Researcher: The target is a phage major capsid protein from Hyphomicrobiales, possibly a single domain of it: MVTFREKRVQEIVDDESLTTEEKIAKLREIESEARALQRAASESPMGDDDGLQGELRQVRMALDKLGAKEPKKGAASL

The starting design is a 91-residue minibinder: SLPPSDVRVVLRIISDYNIPSEGESPEATRRYRREAALTAIGEFGADRALVLFRIFRDRFERLAAETGEPADARFASILNLLIAEVTRLAN

This is the structural model for those sequences.
Amino acid sequence: MVTFREKRVQEIVDDESLTTEEKIAKLREIESEARALQRAASESPMGDDDGLQGELRQVRMALDKLGAKEPKKGAASL
Amino acid sequence: SLPPSDVRVVLRIISDYNIPSEGESPEATRRYRREAALTAIGEFGADRALVLFRIFRDRFERLAAETGEPADARFASILNLLIAEVTRLAN
């Protein structure tokens, strides 16, 4: 069974009603969310986290296909 | 220290709640919030679900202040909504 998150990434990629910039923005939000979950998880013993790593890989691949660059980390000002 | 399986379940629940927010009706968003709260109650019971949600809410608040990332702040807000929903459903 495909999880809601896996279906959401593919649905964004395939959504013809979205511009490339809109797809990139949505995918970057998913990436940011997954990284936030990883930060919170790292404060507890959790073992390997195949679910979050798999999602991040899927999102990064989709962003690469759309020509997006890695956003700068933590740059709130300038 | 938290059991690893509890961490995984909590993070899965809040991740699934967050997924449908953009493009979804307010009714669908309320439904997903209720379903997430009910899932947590089913997994942990209401009291333990609240303890776990508060731990992670405080964790995300601190991480939001440290990183400046909007996603950490948004997860803290989601957990406040889930704490309220579990509290409401348990009463």

How does it sit?

Modeller: Binder helix 1 runs from target Pro45 and Met46 across to Phe4 and Arg5. Binder helices 3 and 4 lie against the target helix spanning Glu29 to Glu43. All structures and binding changes here are computed predictions of each variant's interface, not measurements.

Researcher: What happens with the binder edits R59Y and F60I?

Modeller: In helix 3, Arg59 forms a salt bridge with target Glu43 and hydrogen bonds to Ser44 and the Ala40 backbone. Binder Phe60 covers target Ala36, Leu37 and Ala40. Predicted affinity falls sharply, and no reliable pose emerges. Losing either the polar network or the aromatic packing could be responsible.

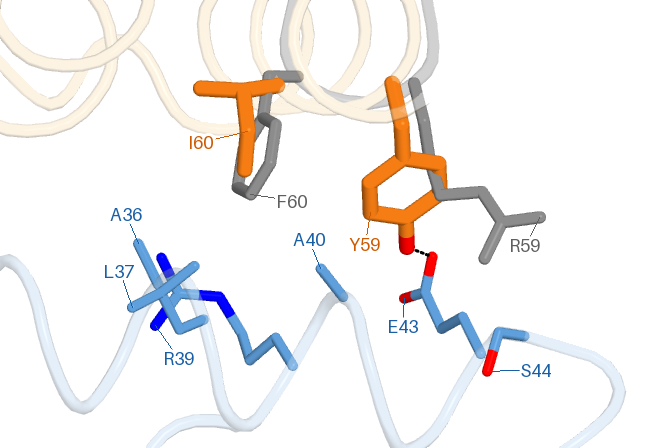
R59Y and F60I near target Ala36, Leu37, Ala40, Glu43 and Ser44, with old side chains gray, new ones orange and target residues blue. Each close-up shows one of several predicted models, with close polar atoms joined by dashes; the description keeps to bonds found in a majority of the models.

Researcher: And R33E with A65E?

Modeller: Binder Arg33, in helix 2, and Ala65, in helix 3, have no consistent target contact. Predicted affinity is essentially unchanged. Neither glutamate engages the target, which probably explains the tolerance. The edits are not kept.

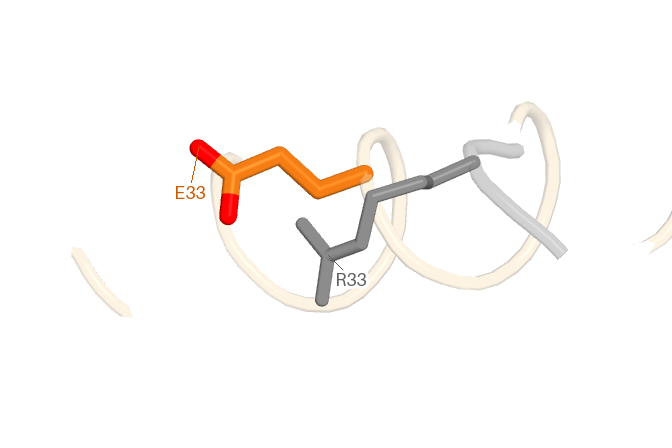
R33E on the binder, with no target residue close enough to draw.

Researcher: What about R8Y and D72W?

Modeller: Binder Arg8, in helix 1, hydrogen bonds to the target's Met46 backbone. In helix 4, Asp72 touches target Ala36 and pairs with Arg39. The modelled interface deteriorates severely, and the binder cannot be placed with confidence. Aromatic bulk may fit poorly at these polar sites, though the effects cannot be separated.

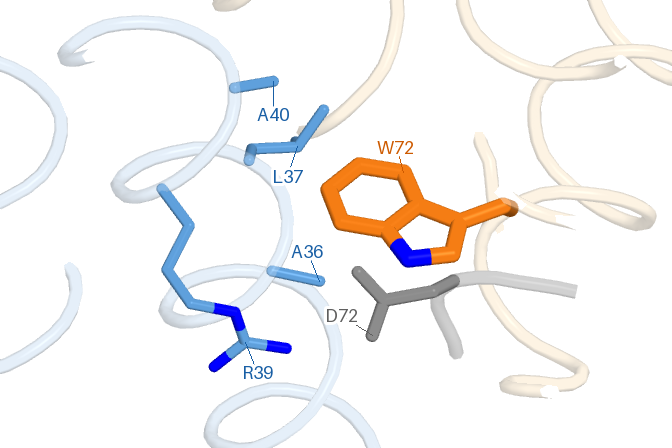
D72W beside target Ala36, Leu37, Arg39 and Ala40.

Researcher: How do V7W and I19W fare?

Modeller: Along helix 1, Val7 touches target Ser44 and Met46, while Ile19 meets target Phe4 and Arg5. Predicted affinity stays about level, so the starting design remains. Trp7 adds target Pro45, but Trp19 has no lasting contact and binder Ile14 leaves target Leu37. Gains and losses may cancel.

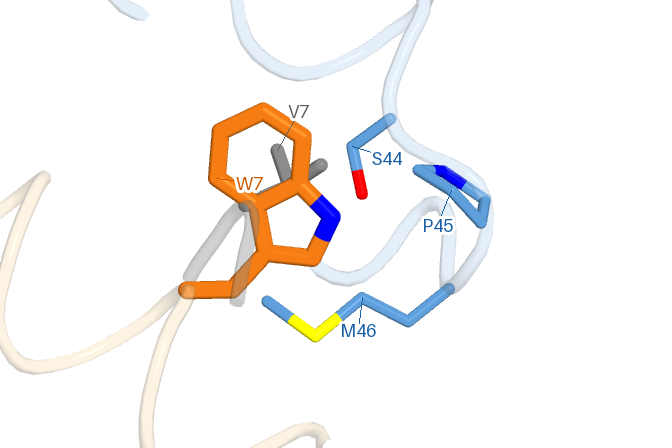
V7W beside target Ser44, Pro45 and Met46.

Researcher: What do R8Q and L11K do?

Modeller: Binder Arg8 and Leu11, in helix 1, both rest against target Met46, and Leu11 also meets target Ala41. The pair is expected to reduce affinity. Gln8 bonds to the target's Asp48 backbone and Lys11 keeps Ala41, but both lose Met46, as does binder Val7. Uncovering that methionine is a plausible cost.

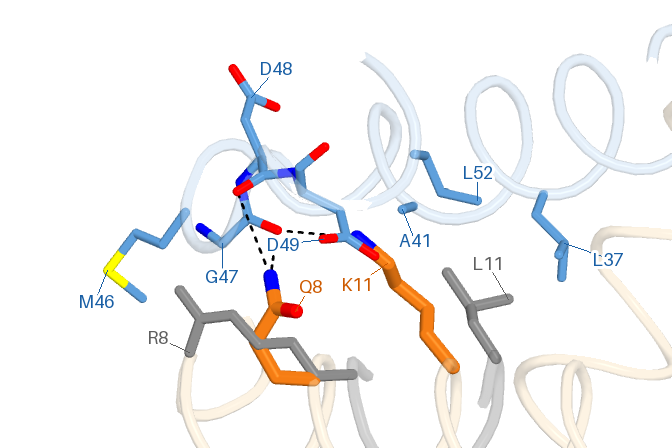
L11K and R8Q near target Ala41, Met46 and Asp48.

Researcher: And L11R with E69M?

Modeller: Leu11 sits against target Ala41 and Met46, while binder loop residue Glu69 grazes target Ser32 and Arg39. Predicted affinity falls. Arg11 contacts target Leu37 and Leu52 instead, and Met69 only brushes Arg39. Together with the lysine trial, this suggests that position 11 prefers a nonpolar side chain, although neither edit comes alone.

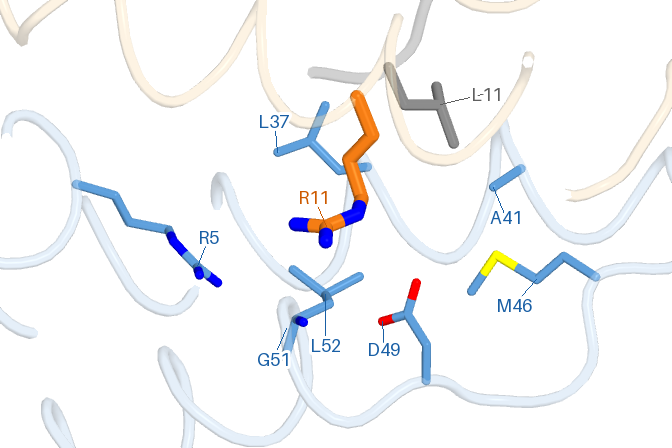
L11R among target Leu37, Ala41, Met46 and Leu52.

Researcher: What comes of A28E and L79F?

Modeller: Neither Ala28, in helix 2, nor Leu79, in helix 4, steadily touches the target. The modelled interface improves, making this the best design so far, and both edits carry forward. The new residues also lack steady contacts. Elsewhere, binder Val7 gains target Ala41, binder Arg8 bonds to the target's Asp49 backbone, and binder Asn18 bonds to target Arg8. The effect may be indirect, but the contacts don't show how.

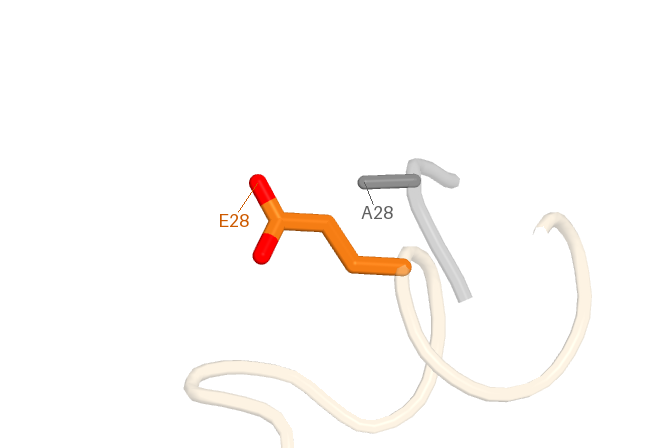
A28E on the binder, with no target residue near enough to show.

Researcher: From there, what about R59E and R62Y?

Modeller: Both helix 3 arginines form salt bridges with target Glu43. Predicted affinity falls steeply. Neither replacement holds a target contact, probably because the positive charges are gone and Glu59 would repel that glutamate.

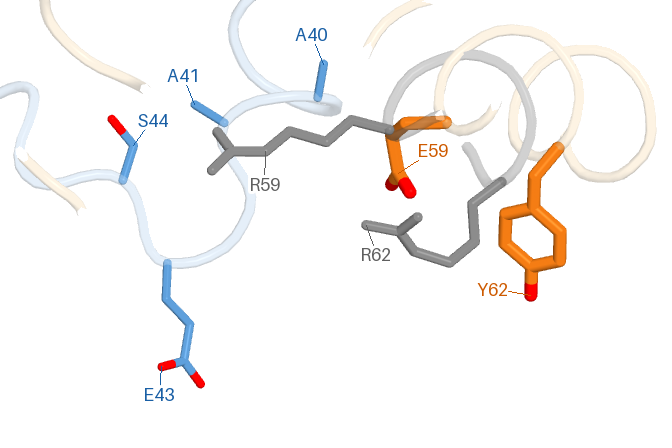
R59E and R62Y near target Ala40, Glu43 and Ser44.

Researcher: How about N18M with F56Y?

Modeller: Asn18, in helix 1, hydrogen bonds to target Arg8, and Phe56, in helix 3, lies on target Ala40. These edits are expected to reduce affinity greatly. No dependable pose remains to explain why, though methionine cannot replace the amide's hydrogen bonding and the added hydroxyl might fit badly.

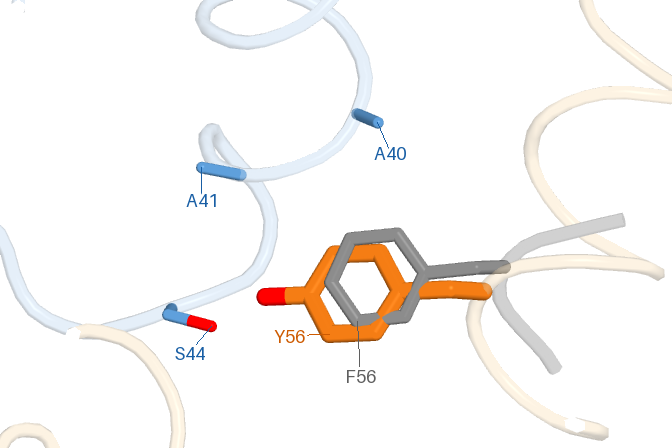
F56Y beside target Ala40, Ala41 and Ser44.

Researcher: And A65E with E69N?

Modeller: Binder Ala65 has no steady partner, and Glu69 just brushes target Arg39. The modelled interface deteriorates. Glu65 stays unengaged, Asn69 grazes target Ser32 and Arg39, and helix 1 loses contacts with target Met46, Arg5 and Arg8. The earlier tolerance of A65E points tentatively to E69N, perhaps through lost negative charge near target Arg39.

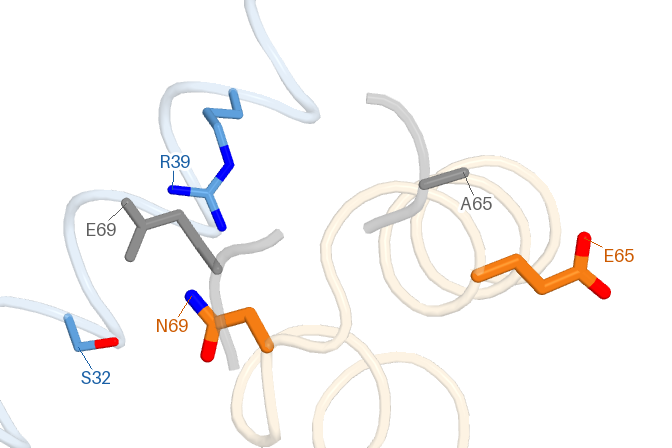
E69N and A65E with target Ser32 and Arg39.

Researcher: What does R59Y do alongside A71F?

Modeller: Arg59 bonds to target Ala40, Glu43 and Ser44, while Ala71, in helix 4, lightly touches target Ser32, Glu33 and Ala36. There is a large fall in predicted affinity, with no trustworthy placement. Losing the arginine is a likely cause, and Phe71 could also crowd the target helix.

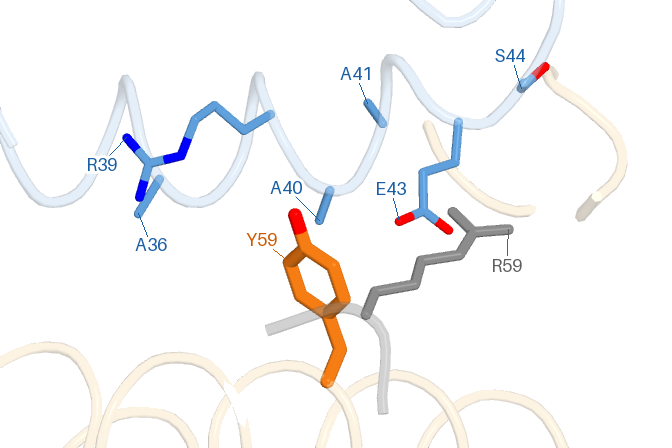
R59Y near target Arg39, Ala40, Glu43 and Ser44.

Researcher: What about R8L and F75V?

Modeller: Binder Arg8 meets target Met46 and the Asp49 backbone. Phe75, in helix 4, covers target Glu33, Ala36 and Leu37. The modelled interface deteriorates drastically, leaving the pose uncertain. Leucine's side chain cannot hydrogen bond, and valine covers less surface than a ring, so either might contribute.

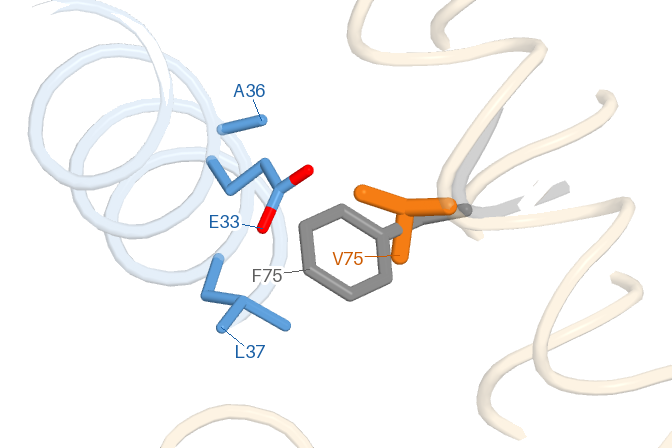
F75V beside target Glu33, Ala36 and Leu37.

Researcher: How do S15E and R59D compare?

Modeller: Ser15, in helix 1, touches target Arg5, and Arg59 holds its network around target Glu43. Predicted affinity falls a long way. Glu15 forms a salt bridge with target Arg5 but sits near the like-charged Glu55, while Asp59 disengages. The new bridge apparently cannot offset the repulsion and lost bonds.

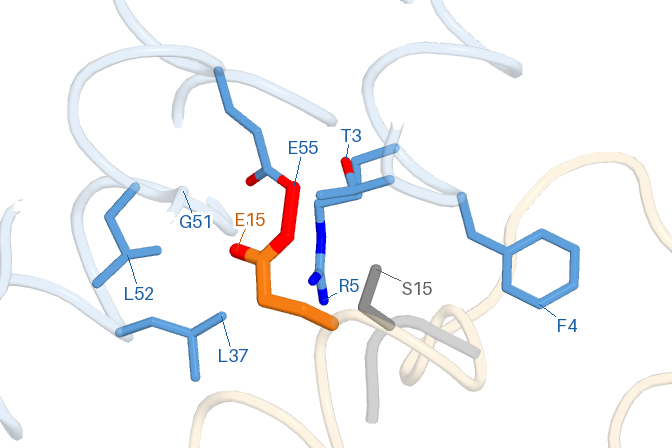
S15E near target Phe4, Arg5 and Glu55.

Researcher: And N18T with F60I?

Modeller: Asn18 bonds to target Arg8, and Phe60 spans target Ala36, Leu37 and Ala40. This combination is expected to reduce affinity. Thr18 has no steady partner, and Ile60 only skims the alanines. Both replacements may lack the reach their sites need.

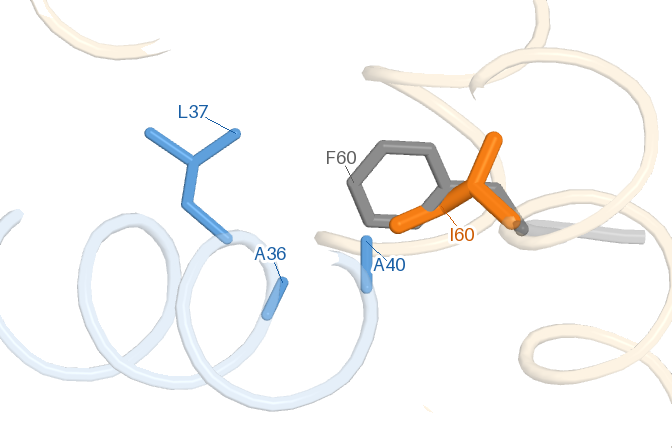
F60I beside target Ala36, Leu37 and Ala40.

Researcher: What happens with R59L and R62E?

Modeller: Both binder arginines pair with target Glu43. The modelled interface deteriorates greatly. Leu59 still rests against target Ala40 and Glu43, but Glu62 makes no stable contact. Packing alone seems a poor substitute for complementary charge here.

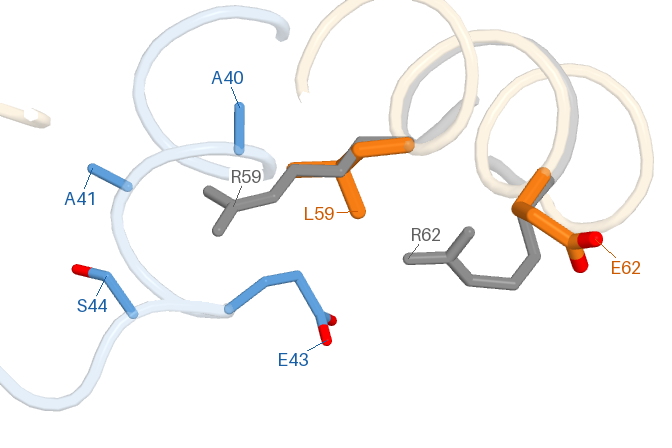
R59L and R62E near target Ala40, Glu43 and Ser44.

Researcher: What about P20A and L38R?

Modeller: Pro20, at the end of helix 1, touches target Glu33, while Leu38, in helix 2, has no steady contact. Predicted affinity rises substantially, and both edits join the best design so far. The pose shifts: Ala20 meets target Phe4, binder Arg12 reaches target Thr3, and binder Leu11 moves from target Leu37 to Ala41. Arg38 stays unengaged. Removing proline may let the helix end settle differently, but neither edit is isolated.

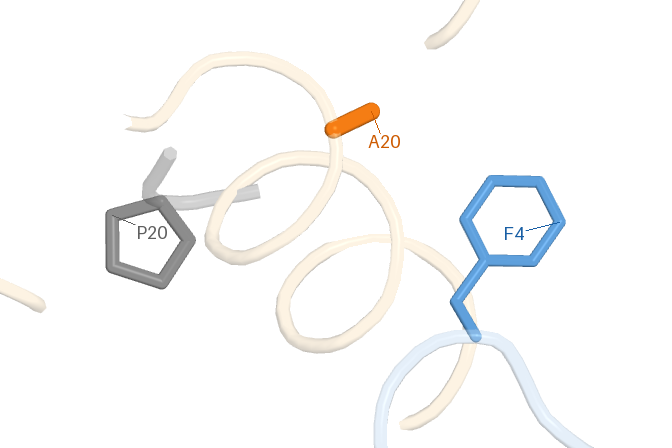
P20A beside target Phe4, with the old binder laid onto the new pose.

Researcher: On that design, what do I19L and R59F do?

Modeller: Ile19 lies against target Phe4, Arg5 and Arg8, and Arg59 still bonds to target Ala40, Glu43 and Ser44. The edits are expected to reduce affinity sharply. Leu19 keeps Phe4 and Arg5. Phe59 contacts target Arg39, Ala40 and Glu43 without any polar bonds, which is probably the larger loss.

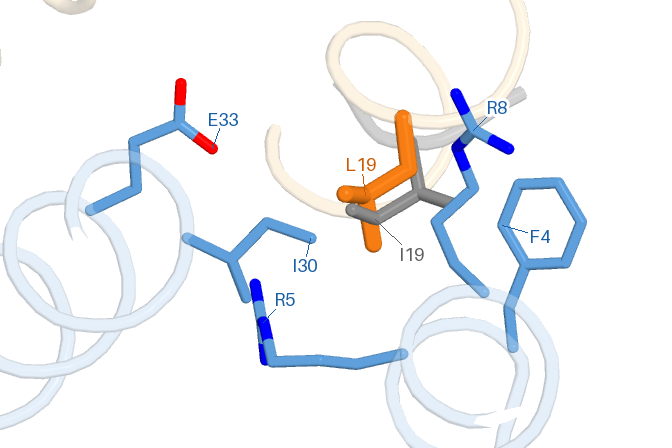
I19L beside target Phe4, Arg5 and Arg8.

Researcher: And V7I with R59Y?

Modeller: Val7 touches target Ser44 and Met46, and Arg59 has the same network. Predicted affinity falls heavily. Ile7 preserves valine's contacts. Tyr59 hydrogen bonds to target Glu43 but loses the salt bridge and the bonds to Ala40 and Ser44, making it the likelier cause. Binder Phe60 also slips off target Leu37.

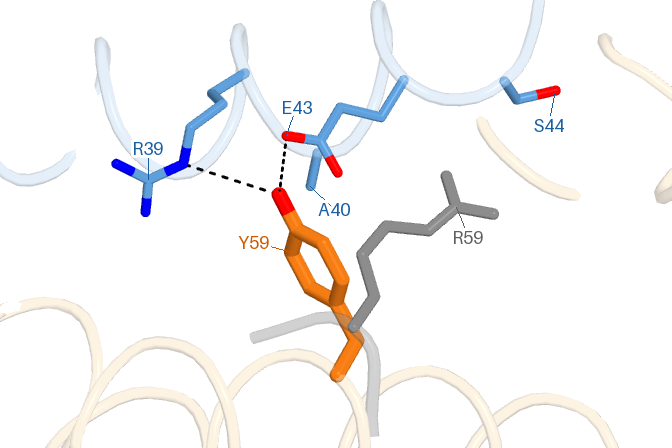
R59Y beside target Arg39, Ala40, Glu43 and Ser44.

Researcher: Which design is best overall?

Modeller: The one carrying P20A, A28E, L38R and L79F, with a confidently modelled interface and predicted affinity far above the start: SLPPSDVRVVLRIISDYNIASEGESPEETRRYRREAARTAIGEFGADRALVLFRIFRDRFERLAAETGEPADARFASIFNLLIAEVTRLAN

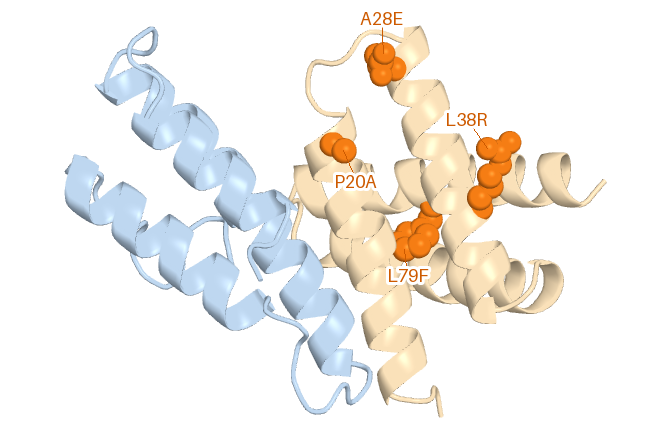
The whole final complex, with the target pale blue, the binder pale orange and side chains that differ from the start as orange spheres.

Researcher: What does this target want from a binder?

Modeller: The edits come in pairs, so individual roles are inferred. The predictions most consistently favor arginine at binder position 59, where it pairs with target Glu43 and donates hydrogen bonds to Ala40 and Ser44, supported by binder Arg62. Every variant with an aromatic, aliphatic or acidic replacement has much lower predicted affinity.

They also favor the broad rings of binder Phe60 and Phe75 over target Ala36 and Leu37, bordered by complementary charges: binder Asp72 for target Arg39, and binder Arg74 for target Glu29 and Glu33.

Along helix 1, they favor nonpolar residues at positions 7 and 11 against target Met46 and Ala41, arginine at 8 to bond to the target's loop backbone, and polar Ser15 and Asn18 near target Arg5. In the preferred pose, binder Ile19 and Ala20 meet target Phe4, and binder Arg12 pairs with target Asp50 and Glu55.

The predictions argue against acids facing target Glu43, positive charge at binder position 11, and smaller side chains at 60 and 75. Positions away from the interface still deserve attention, since both improvements include edits there.